# Nanobody substitutions against a Thermococcus RelE/ParE family toxin

The target is a RelE/ParE family toxin from a type II toxin-antitoxin system of Thermococcus. The sequence used may represent one domain of the protein.

Target sequence: MSYELILSGKSEKALKKAPPEDRKRIVSALFKLKENPWAMQYKKLRGYPFYRVRVGDWRIIYTVDDEARIVYVVRLGKREGVYDSL

Starting nanobody (VHH, 123 residues): EVQLLESGGGEVQPGGSLRLSCAASGFTFRFYTMSWYRQAPGKQREWVSTIDSDGDTDYAESVKGRFTISRDNAKNTLYLQMSSLRAEDTAVYYCAREPSLSDVLSGNTDPVWGQGTLVTVKP

Computed backbone of the complex, before any changes:
């Protein structure tokens, strides 16, 4: 039913550096992904086992392990910059 | 069930080396941030080192340059290579799985702890 929500080290660092209002919106989106990783308007990233959702100027890049019931957030970041370290 | 089983502790002379291991089971090891903590007799448990899911490491000032944390995700094993050991390093060393974001959001901020392994640096 509900998933375990885990952030990569880079995602944790990005969330800590986010402005407080952006952080609130990102956390809210993370809760939605935790409840159902497919309910938000996601896109699959070509060439990766990753999905992306938008939160204002931010992107959440994540993968899902359905057997373990884990949503793993690979990266958090603004727009094009989030893809640089993939 | 989540299990963390430390090994590799023992007695060693000052300046010596030891390698601690922590075998993890019951969870998807590669996704979690893992740490070592230690507790000397009569003292509070203190953080030693952390390695995140990306492999980035951090160390307490007291062990920098002497201890190296590493992980082998294929073997679900966390390591601590200790060198240049000193009397003040004598402690029980604990493997720890740090809480996930969903743990923290649920108010569960404690790590999952192993049983510990004793390291004694002889005077």
């Amino acid at each position: 039913m509900s998933y375990e929500l885990i952030l990569s080290g880079k995602s944790e660092k990005a969330l800590k550096k986010a402005p407080p209002e952006d952080r609130k919106r990102i956390v809210s989106a993370l809760f939605k992904l935790k409840e159902n990783p497919w309910a938000m308007q996601y896109k699959k990233l070509r060439g990766y086992p990753f999905y992306r959702v938008r939160v204002g100027d931010w992107r959440i890049i994540y993968t899902v392990d359905d057997e373990a019931r884990i949503v793993y957030v690979v990266r958090l970041g603004k727009r094009e910059g989030v893809y640089d370290s993939l | 069930e989540v299990q963390l089983l430390e090994s590799g502790g023992g007695e060693v002379q000052p300046g010596g080396s030891l390698r601690l291991s922590c075998a993890a089971s019951g969870f998807t090891f590669r996704f979690y941030t893992m740490s070592w903590y230690r507790q000397a007799p009569g003292k509070q448990r203190e953080w030693v080192s952390t390695i995140d899911s990306d492999g980035d490491t951090d160390y307490a000032e007291s062990v920098k340059g002497r201890f190296t944390i590493s992980r082998d995700n294929a073997k679900n094993t966390l390591y601590l290579q200790m060198s240049s050991l000193r009397a003040e390093d004598t402690a029980v060393y604990y493997c720890a799985r740090e809480p996930s974001l969903s743990d923290v959001l649920s108010g569960n901020t404690d790590p999952v702890w192993g049983q510990g392994t004793l390291v004694t640096v002889k005077p």

The site centres on the target's strand residues E4 to L7, D65, I70 and Y72, with A68 in a nearby loop. Helices contribute G9, K10 and K13, as well as V27, L30, F31 and K34. Numbering is sequential along each chain and follows no antibody scheme.

In the starting design, the binder's CDR1 rests on target I6, I70 and Y72, CDR2 sits against target G9, and CDR3 pairs with the backbone of target L5. All structures and effects are computed rather than measured, with outcomes drawn from comparing modelled interfaces. Each design is made from and compared with the baseline, the best design up to that point.

Design 1. D52E in CDR2 is predicted to bind far worse than the starting baseline. Binder D52 lies against target G9, and with glutamate in its place the nanobody has no reliable placement. The charge is unchanged, so the extra methylene is the likely problem: a side chain this close to the target's backbone may have little room to grow.

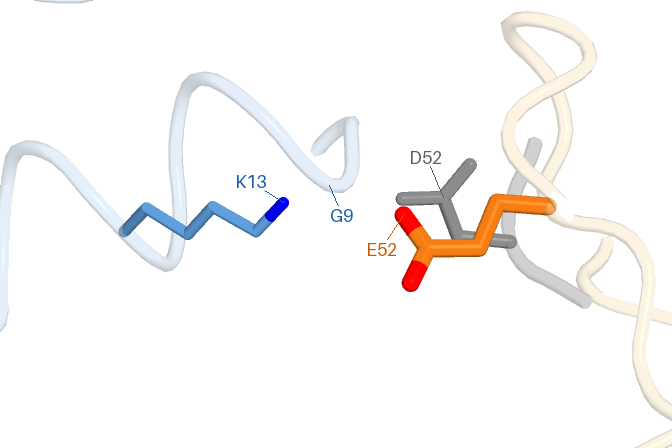
Close-up of D52E with target G9 and K13, showing the old side chain in gray, the new one in orange and target residues in blue. Here and below, any dashes link polar atoms that lie close in one sampled model; only those that persist from model to model count as bonds in the text.

Design 2. S53N/S100M, spanning CDR2 and CDR3, is expected to reduce affinity sharply. In the baseline, binder S53 hydrogen-bonds to target Y72 and the G9 backbone, while binder S100 hydrogen-bonds to target E4. The new complex is too uncertain to read contacts from. Asparagine may crowd its site and methionine lacks a hydroxyl for E4, but their effects cannot be separated.

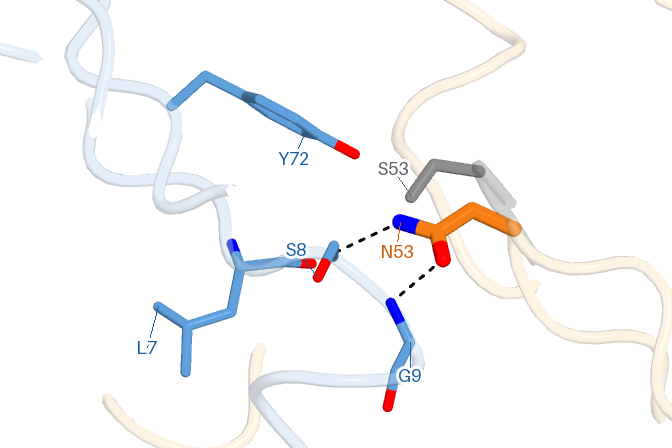
Close-up of S53N with target L7, S8, G9 and Y72.

Design 3. D52L is expected to hurt binding badly. The binder's contact with target G9 gives way to a complex with no dependable geometry. Leucine branches at the same point as aspartate but is bulkier and nonpolar, which suggests that a roughly similar shape cannot stand in for a compact carboxylate here.

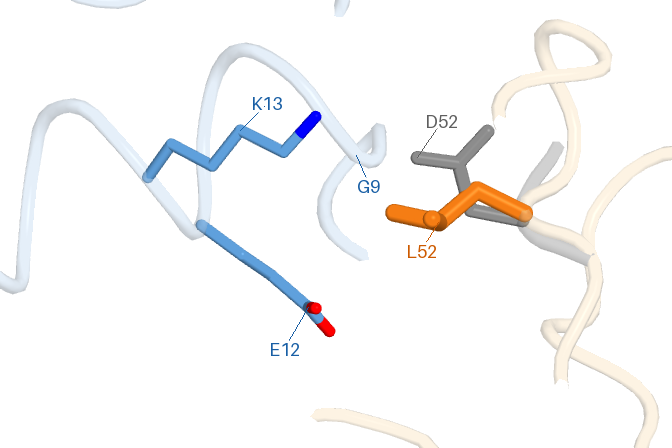
D52L laid onto the earlier design's pose, with target G9, E12 and K13.

Design 4. With S53T, the nanobody is predicted to bind much worse. Threonine keeps a hydroxyl like the one binder S53 offers to target G9 and Y72, yet no convincing bound arrangement emerges. The added methyl on the beta carbon probably fits poorly in the space beside Y72.

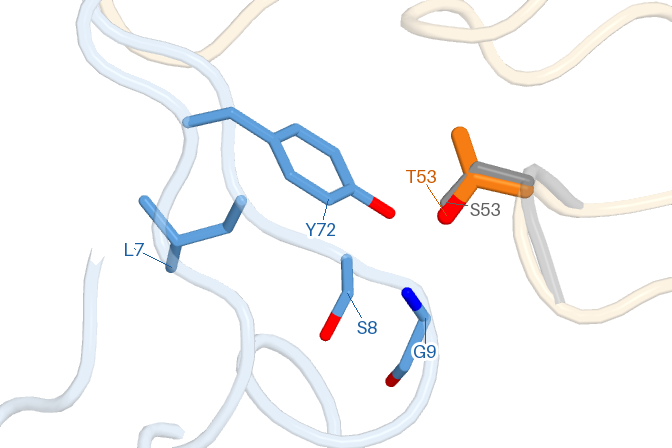
S53T laid onto the earlier design's pose, with target L7, S8, G9 and Y72.

Design 5. F31I/Y32S in CDR1 is expected to reduce affinity greatly. Binder F31 covers target I6, I70 and Y72, and binder Y32 also leans on I6. Without these rings, the nanobody's position is unresolved. Losing broad aromatic coverage of the strands is a plausible cause, though neither substitution can be blamed individually.

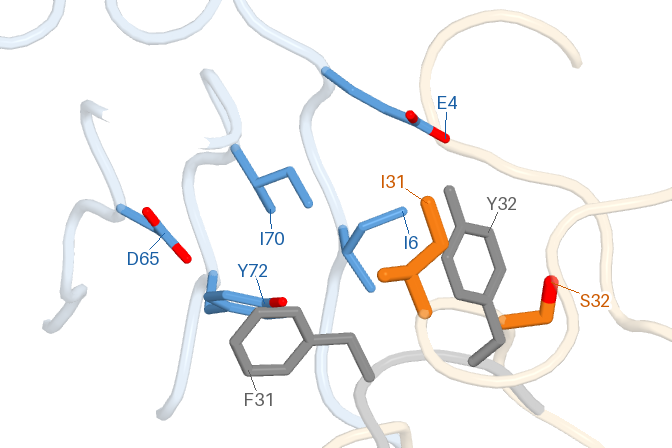
Close-up of F31I/Y32S with target E4, I6, D65, I70 and Y72.

Design 6. D54E in CDR2 is predicted to make binding far worse. Binder D54 hydrogen-bonds to the backbone of target G9 and K10 and forms a salt bridge with target R75. The glutamate variant cannot be placed with confidence. Backbone hydrogen bonds demand precise distances, so the longer side chain may carry the same charge out of position.

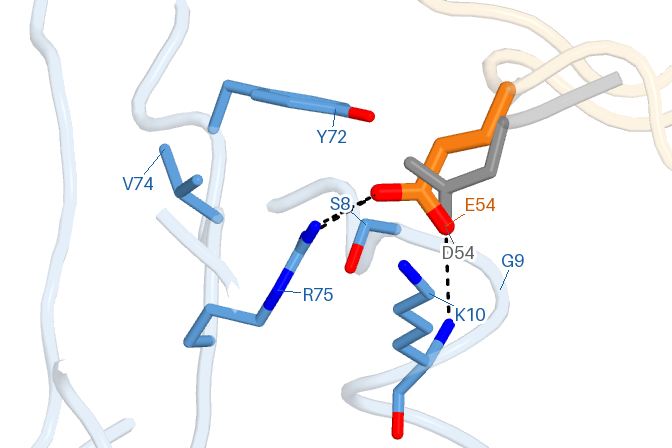
Close-up of D54E with target S8, G9, K10, Y72, V74 and R75.

Design 7. For S102D in CDR3, a large drop in affinity is expected. Binder S102 hydrogen-bonds to target E4 and the L5 backbone and touches target K34, whereas the variant yields no trustworthy interface. Aspartate puts a negative charge near E4 and removes a hydroxyl donor, and either change could disturb the pairing with the target strand.

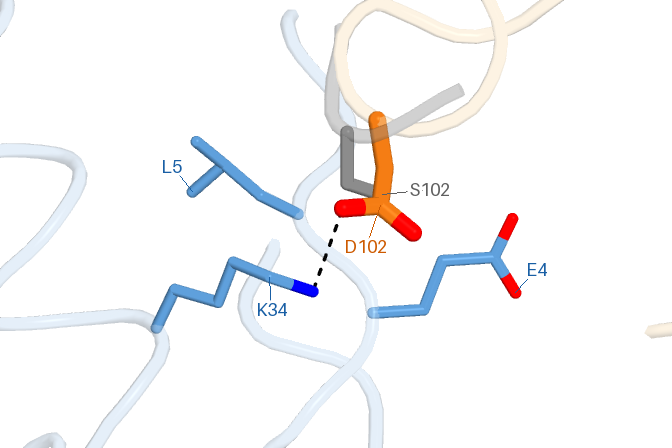
Close-up of S102D with target E4, L5 and K34.

Design 8. D56P/S102T is predicted to bind far worse, so the starting design remains the baseline. There, binder D56 in CDR2 forms a salt bridge with target K13, and binder S102 holds the target L5 backbone. No clear binding mode is found for the variant. Proline removes a charge and constrains the loop, while threonine adds bulk beside paired backbones; either or both could be responsible.

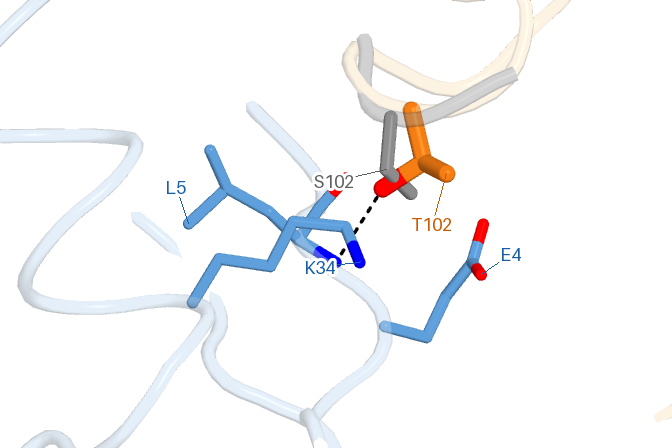
Close-up of S102T with target E4, L5 and K34.

Design 9. F31Y in the binder's CDR1 is expected to enhance affinity. The ring keeps its contacts with target I6, I70 and Y72, and now also touches and hydrogen-bonds to target D65. Binder R30 gains a salt bridge to D65 as well. Tyrosine seems to suit a hydrophobic patch with an acidic rim, covering the patch while its hydroxyl reaches the acid. F31Y enters the baseline.

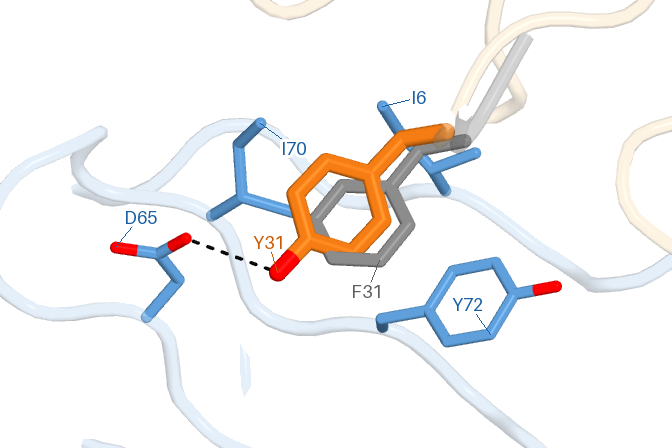
Close-up of F31Y with target I6, D65, I70 and Y72.

Design 10. T28H/S53A, in CDR1 and CDR2, is predicted to bind better. Binder T28 only grazes target A68 and I70, whereas H28 settles against both. Binder A53 stays against target Y72 but gives up serine's hydrogen bond to it. Its neighbours adjust: binder D52 now hydrogen-bonds to the target G9 backbone, and binder D54 leaves that backbone to touch and hydrogen-bond to Y72. The salt bridge from binder R30 to target D65 is lost, as is the hydrogen bond from binder S102 to target E4. The gain could come from fuller packing at 28, an easier fit at 53, or both. Both substitutions are carried forward.

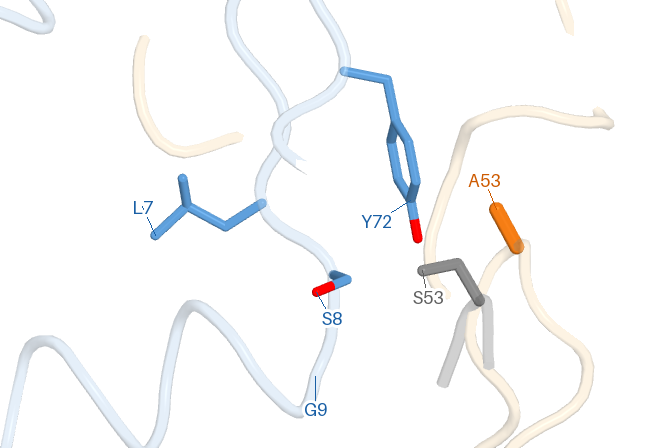
Close-up of S53A with target L7, S8, G9 and Y72.

Design 11. H28M/L105W, in CDR1 and CDR3, leaves predicted binding about the same. Binder M28 meets target A68 and I70 as histidine does. Binder L105 touches target F31, and W105 extends that contact to target L5, V27, L30 and K34. The contacts do not explain why this wider coverage brings no gain, and the substitutions may offset each other. Neither is kept.

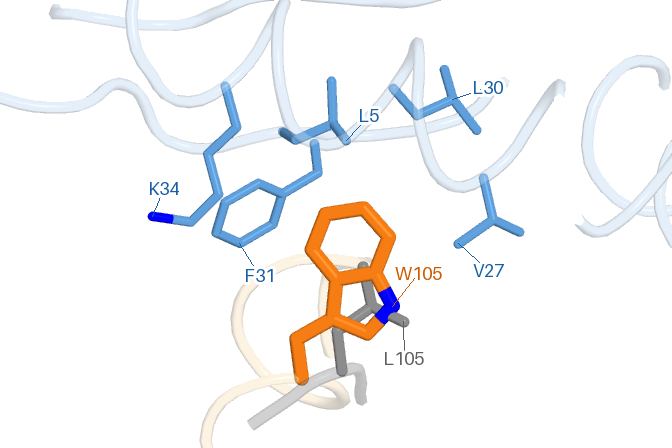
Close-up of L105W with target L5, V27, L30, F31 and K34.

Design 12. The reversion Y31F is expected to hurt binding. Phenylalanine still rests on target D65, I70 and Y72 but cannot hydrogen-bond to D65. The salt bridge from binder R30 to D65 returns without making up the loss. This points to the tyrosine hydroxyl, more than that salt bridge, as the source of the gain in design 9.

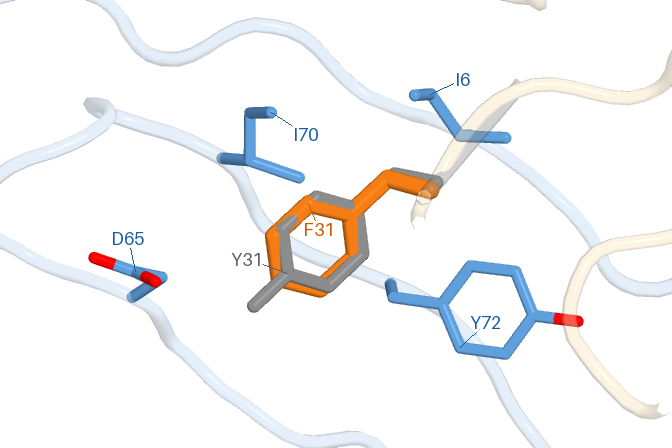
Close-up of Y31F with target I6, D65, I70 and Y72.

Design 13. A53Q/S102T is predicted to bind much worse. Binder Q53 loses alanine's contact with target Y72, instead touching target S8 and hydrogen-bonding to the L7 backbone. Binder D52 loses its bond to target G9, D54 switches its bond from Y72 to G9, and Y31 shifts its packing from target D65 to I6. In CDR3, T102 retains a hydrogen bond to the target L5 backbone but loses the backbone-to-backbone pairing. Both loops are disturbed, so the cost cannot be assigned to one substitution.

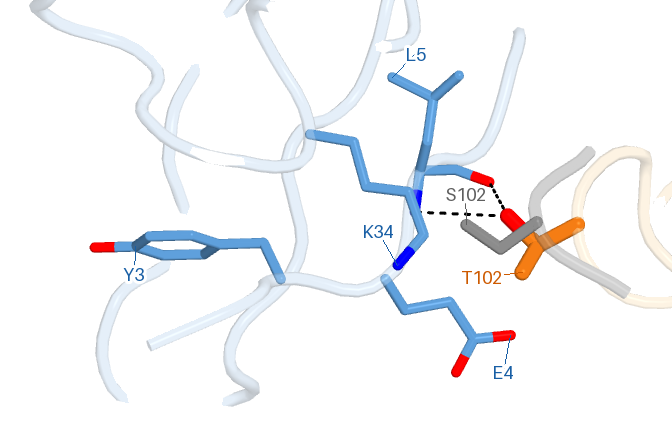
Close-up of S102T with target Y3, E4, L5 and K34.

Design 14. Y31L is expected to reduce affinity steeply. Binder Y31 spans target D65, I70 and Y72, while the leucine variant has no well-defined bound position. Leucine is hydrophobic but shorter, with neither a flat ring nor a hydroxyl, so hydrophobicity alone appears insufficient here.

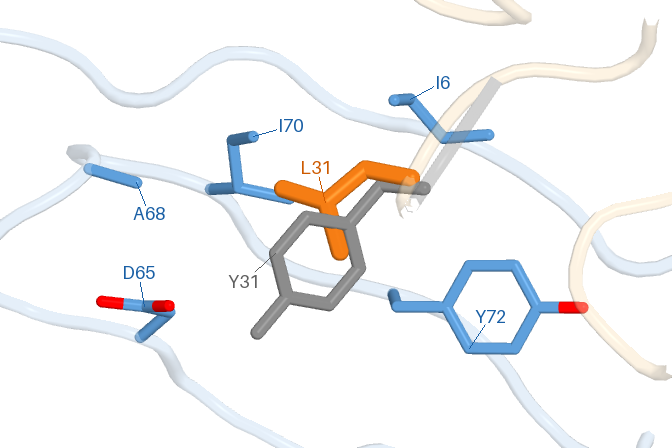
Y31L laid onto the earlier design's pose, with target I6, D65, A68, I70 and Y72.

Design 15. With H28P/Y31F, predicted binding is far worse. Binder P28 still touches target A68 and I70. As in design 12, the hydrogen bond from position 31 to target D65 disappears and binder R30 regains its salt bridge. The drop is larger than for Y31F alone, suggesting an added cost from proline. The contacts do not account for it, though a constrained CDR1 backbone could.

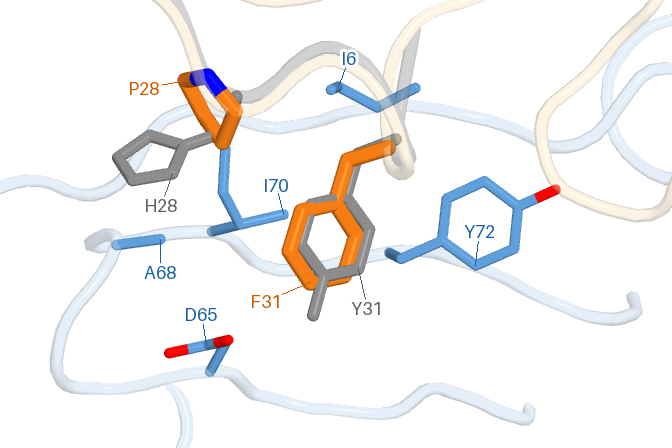
Close-up of H28P/Y31F with target I6, D65, A68, I70 and Y72.

Design 16. D52G is expected to hurt binding severely. Binder D52 hydrogen-bonds to the target G9 backbone, which glycine hardly reaches. Binder D54 moves from target Y72 to S8 and the backbone of G9 and K10. Binder D56 loses its salt bridge, which in this baseline is with target K10. Together with D52E and D52L, this suggests that aspartate has the particular length and polarity to hold CDR2 in place.

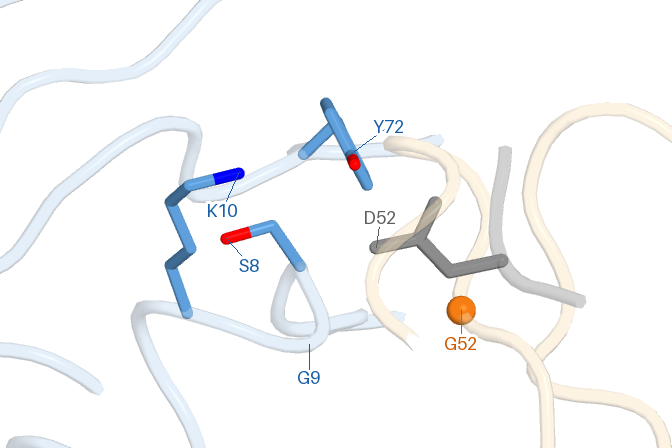
Close-up of D52G with target S8, G9, K10 and Y72.

Design 17. S100R/L105I in CDR3 is predicted to bind far worse. In the baseline, binder S100 touches and hydrogen-bonds to target E4, and binder L105 meets target F31. The variant's placement is too doubtful to assign contacts. Arginine complements E4 in charge but may be too large, and beta-branched isoleucine may alter the loop's fit. This pair does not distinguish the explanations.

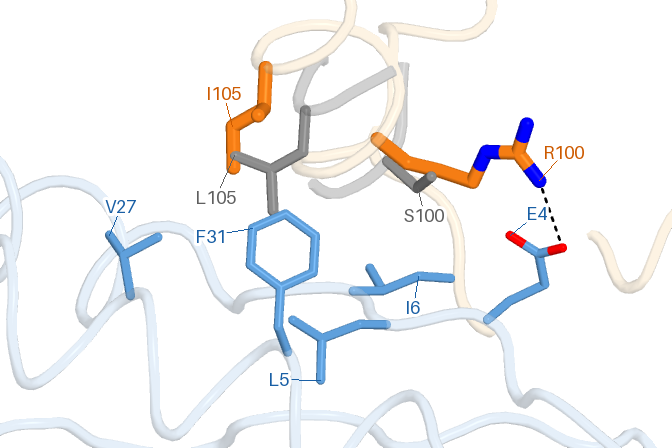
Close-up of S100R/L105I with target E4, L5, I6, V27 and F31.

Design 18. L101F in CDR3 is expected to enhance affinity. Binder F101 preserves leucine's backbone hydrogen bond with target L5 and its packing against L5 and L7, and also reaches target V27 and L30. Binder S102 gains contact with target E4. The larger ring probably fills the hydrophobic space between strand and helix without upsetting the backbone pairing. L101F joins the baseline.

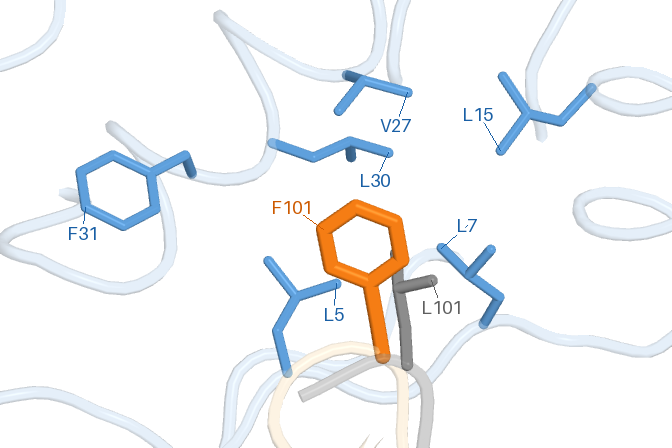
Close-up of L101F with target L5, L7, L15, V27, L30 and F31.

The best design overall is design 18, which carries T28H/F31Y/S53A/L101F. It is predicted to bind far better than the starting nanobody, and its interface is modelled with confidence.

Final sequence: EVQLLESGGGEVQPGGSLRLSCAASGFHFRYYTMSWYRQAPGKQREWVSTIDADGDTDYAESVKGRFTISRDNAKNTLYLQMSSLRAEDTAVYYCAREPSFSDVLSGNTDPVWGQGTLVTVKP

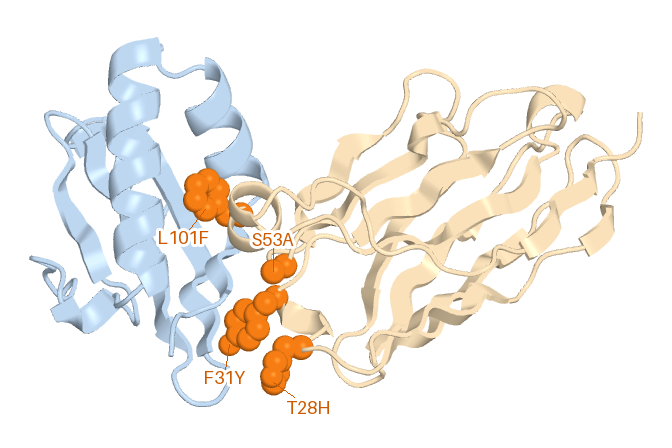
The whole final complex, with the target in pale blue, the binder in pale orange and side chains that differ from the start as orange spheres.

Against this target, the predictions favor aromatic side chains on the hydrophobic patches and short ones where the binder approaches the target's backbone. In CDR1, that means tyrosine at 31, covering target I70 and Y72 while hydrogen-bonding to D65, with binder Y32 beside it on target I6. Histidine at 28 covers target A68 and I70, although its benefit is seen only together with S53A.

In CDR2, the favored arrangement has aspartate at 52 for the target G9 backbone, a small residue such as alanine at 53, and aspartate at 54 for target Y72. Binder D56 pairs with a nearby target lysine, though its contribution is not isolated. In CDR3, the predictions favor keeping positions 101 and 102 paired with the target L5 backbone, with phenylalanine at 101 reaching target V27 and L30. Serines remain at 100 and 102 beside target E4. Leucine at 105 appears sufficient on target F31, since tryptophan, tried alongside H28M, brings no net gain.

The predictions argue against lengthening the aspartates at 52 and 54, removing the carboxylate at 52, adding bulk at 53, placing an acid at 102, or taking the hydroxyl or ring from 31. Proline at 28 or 56, long side chains at 100 and threonine at 102 also look unfavorable, with less certainty because each appears only alongside another substitution.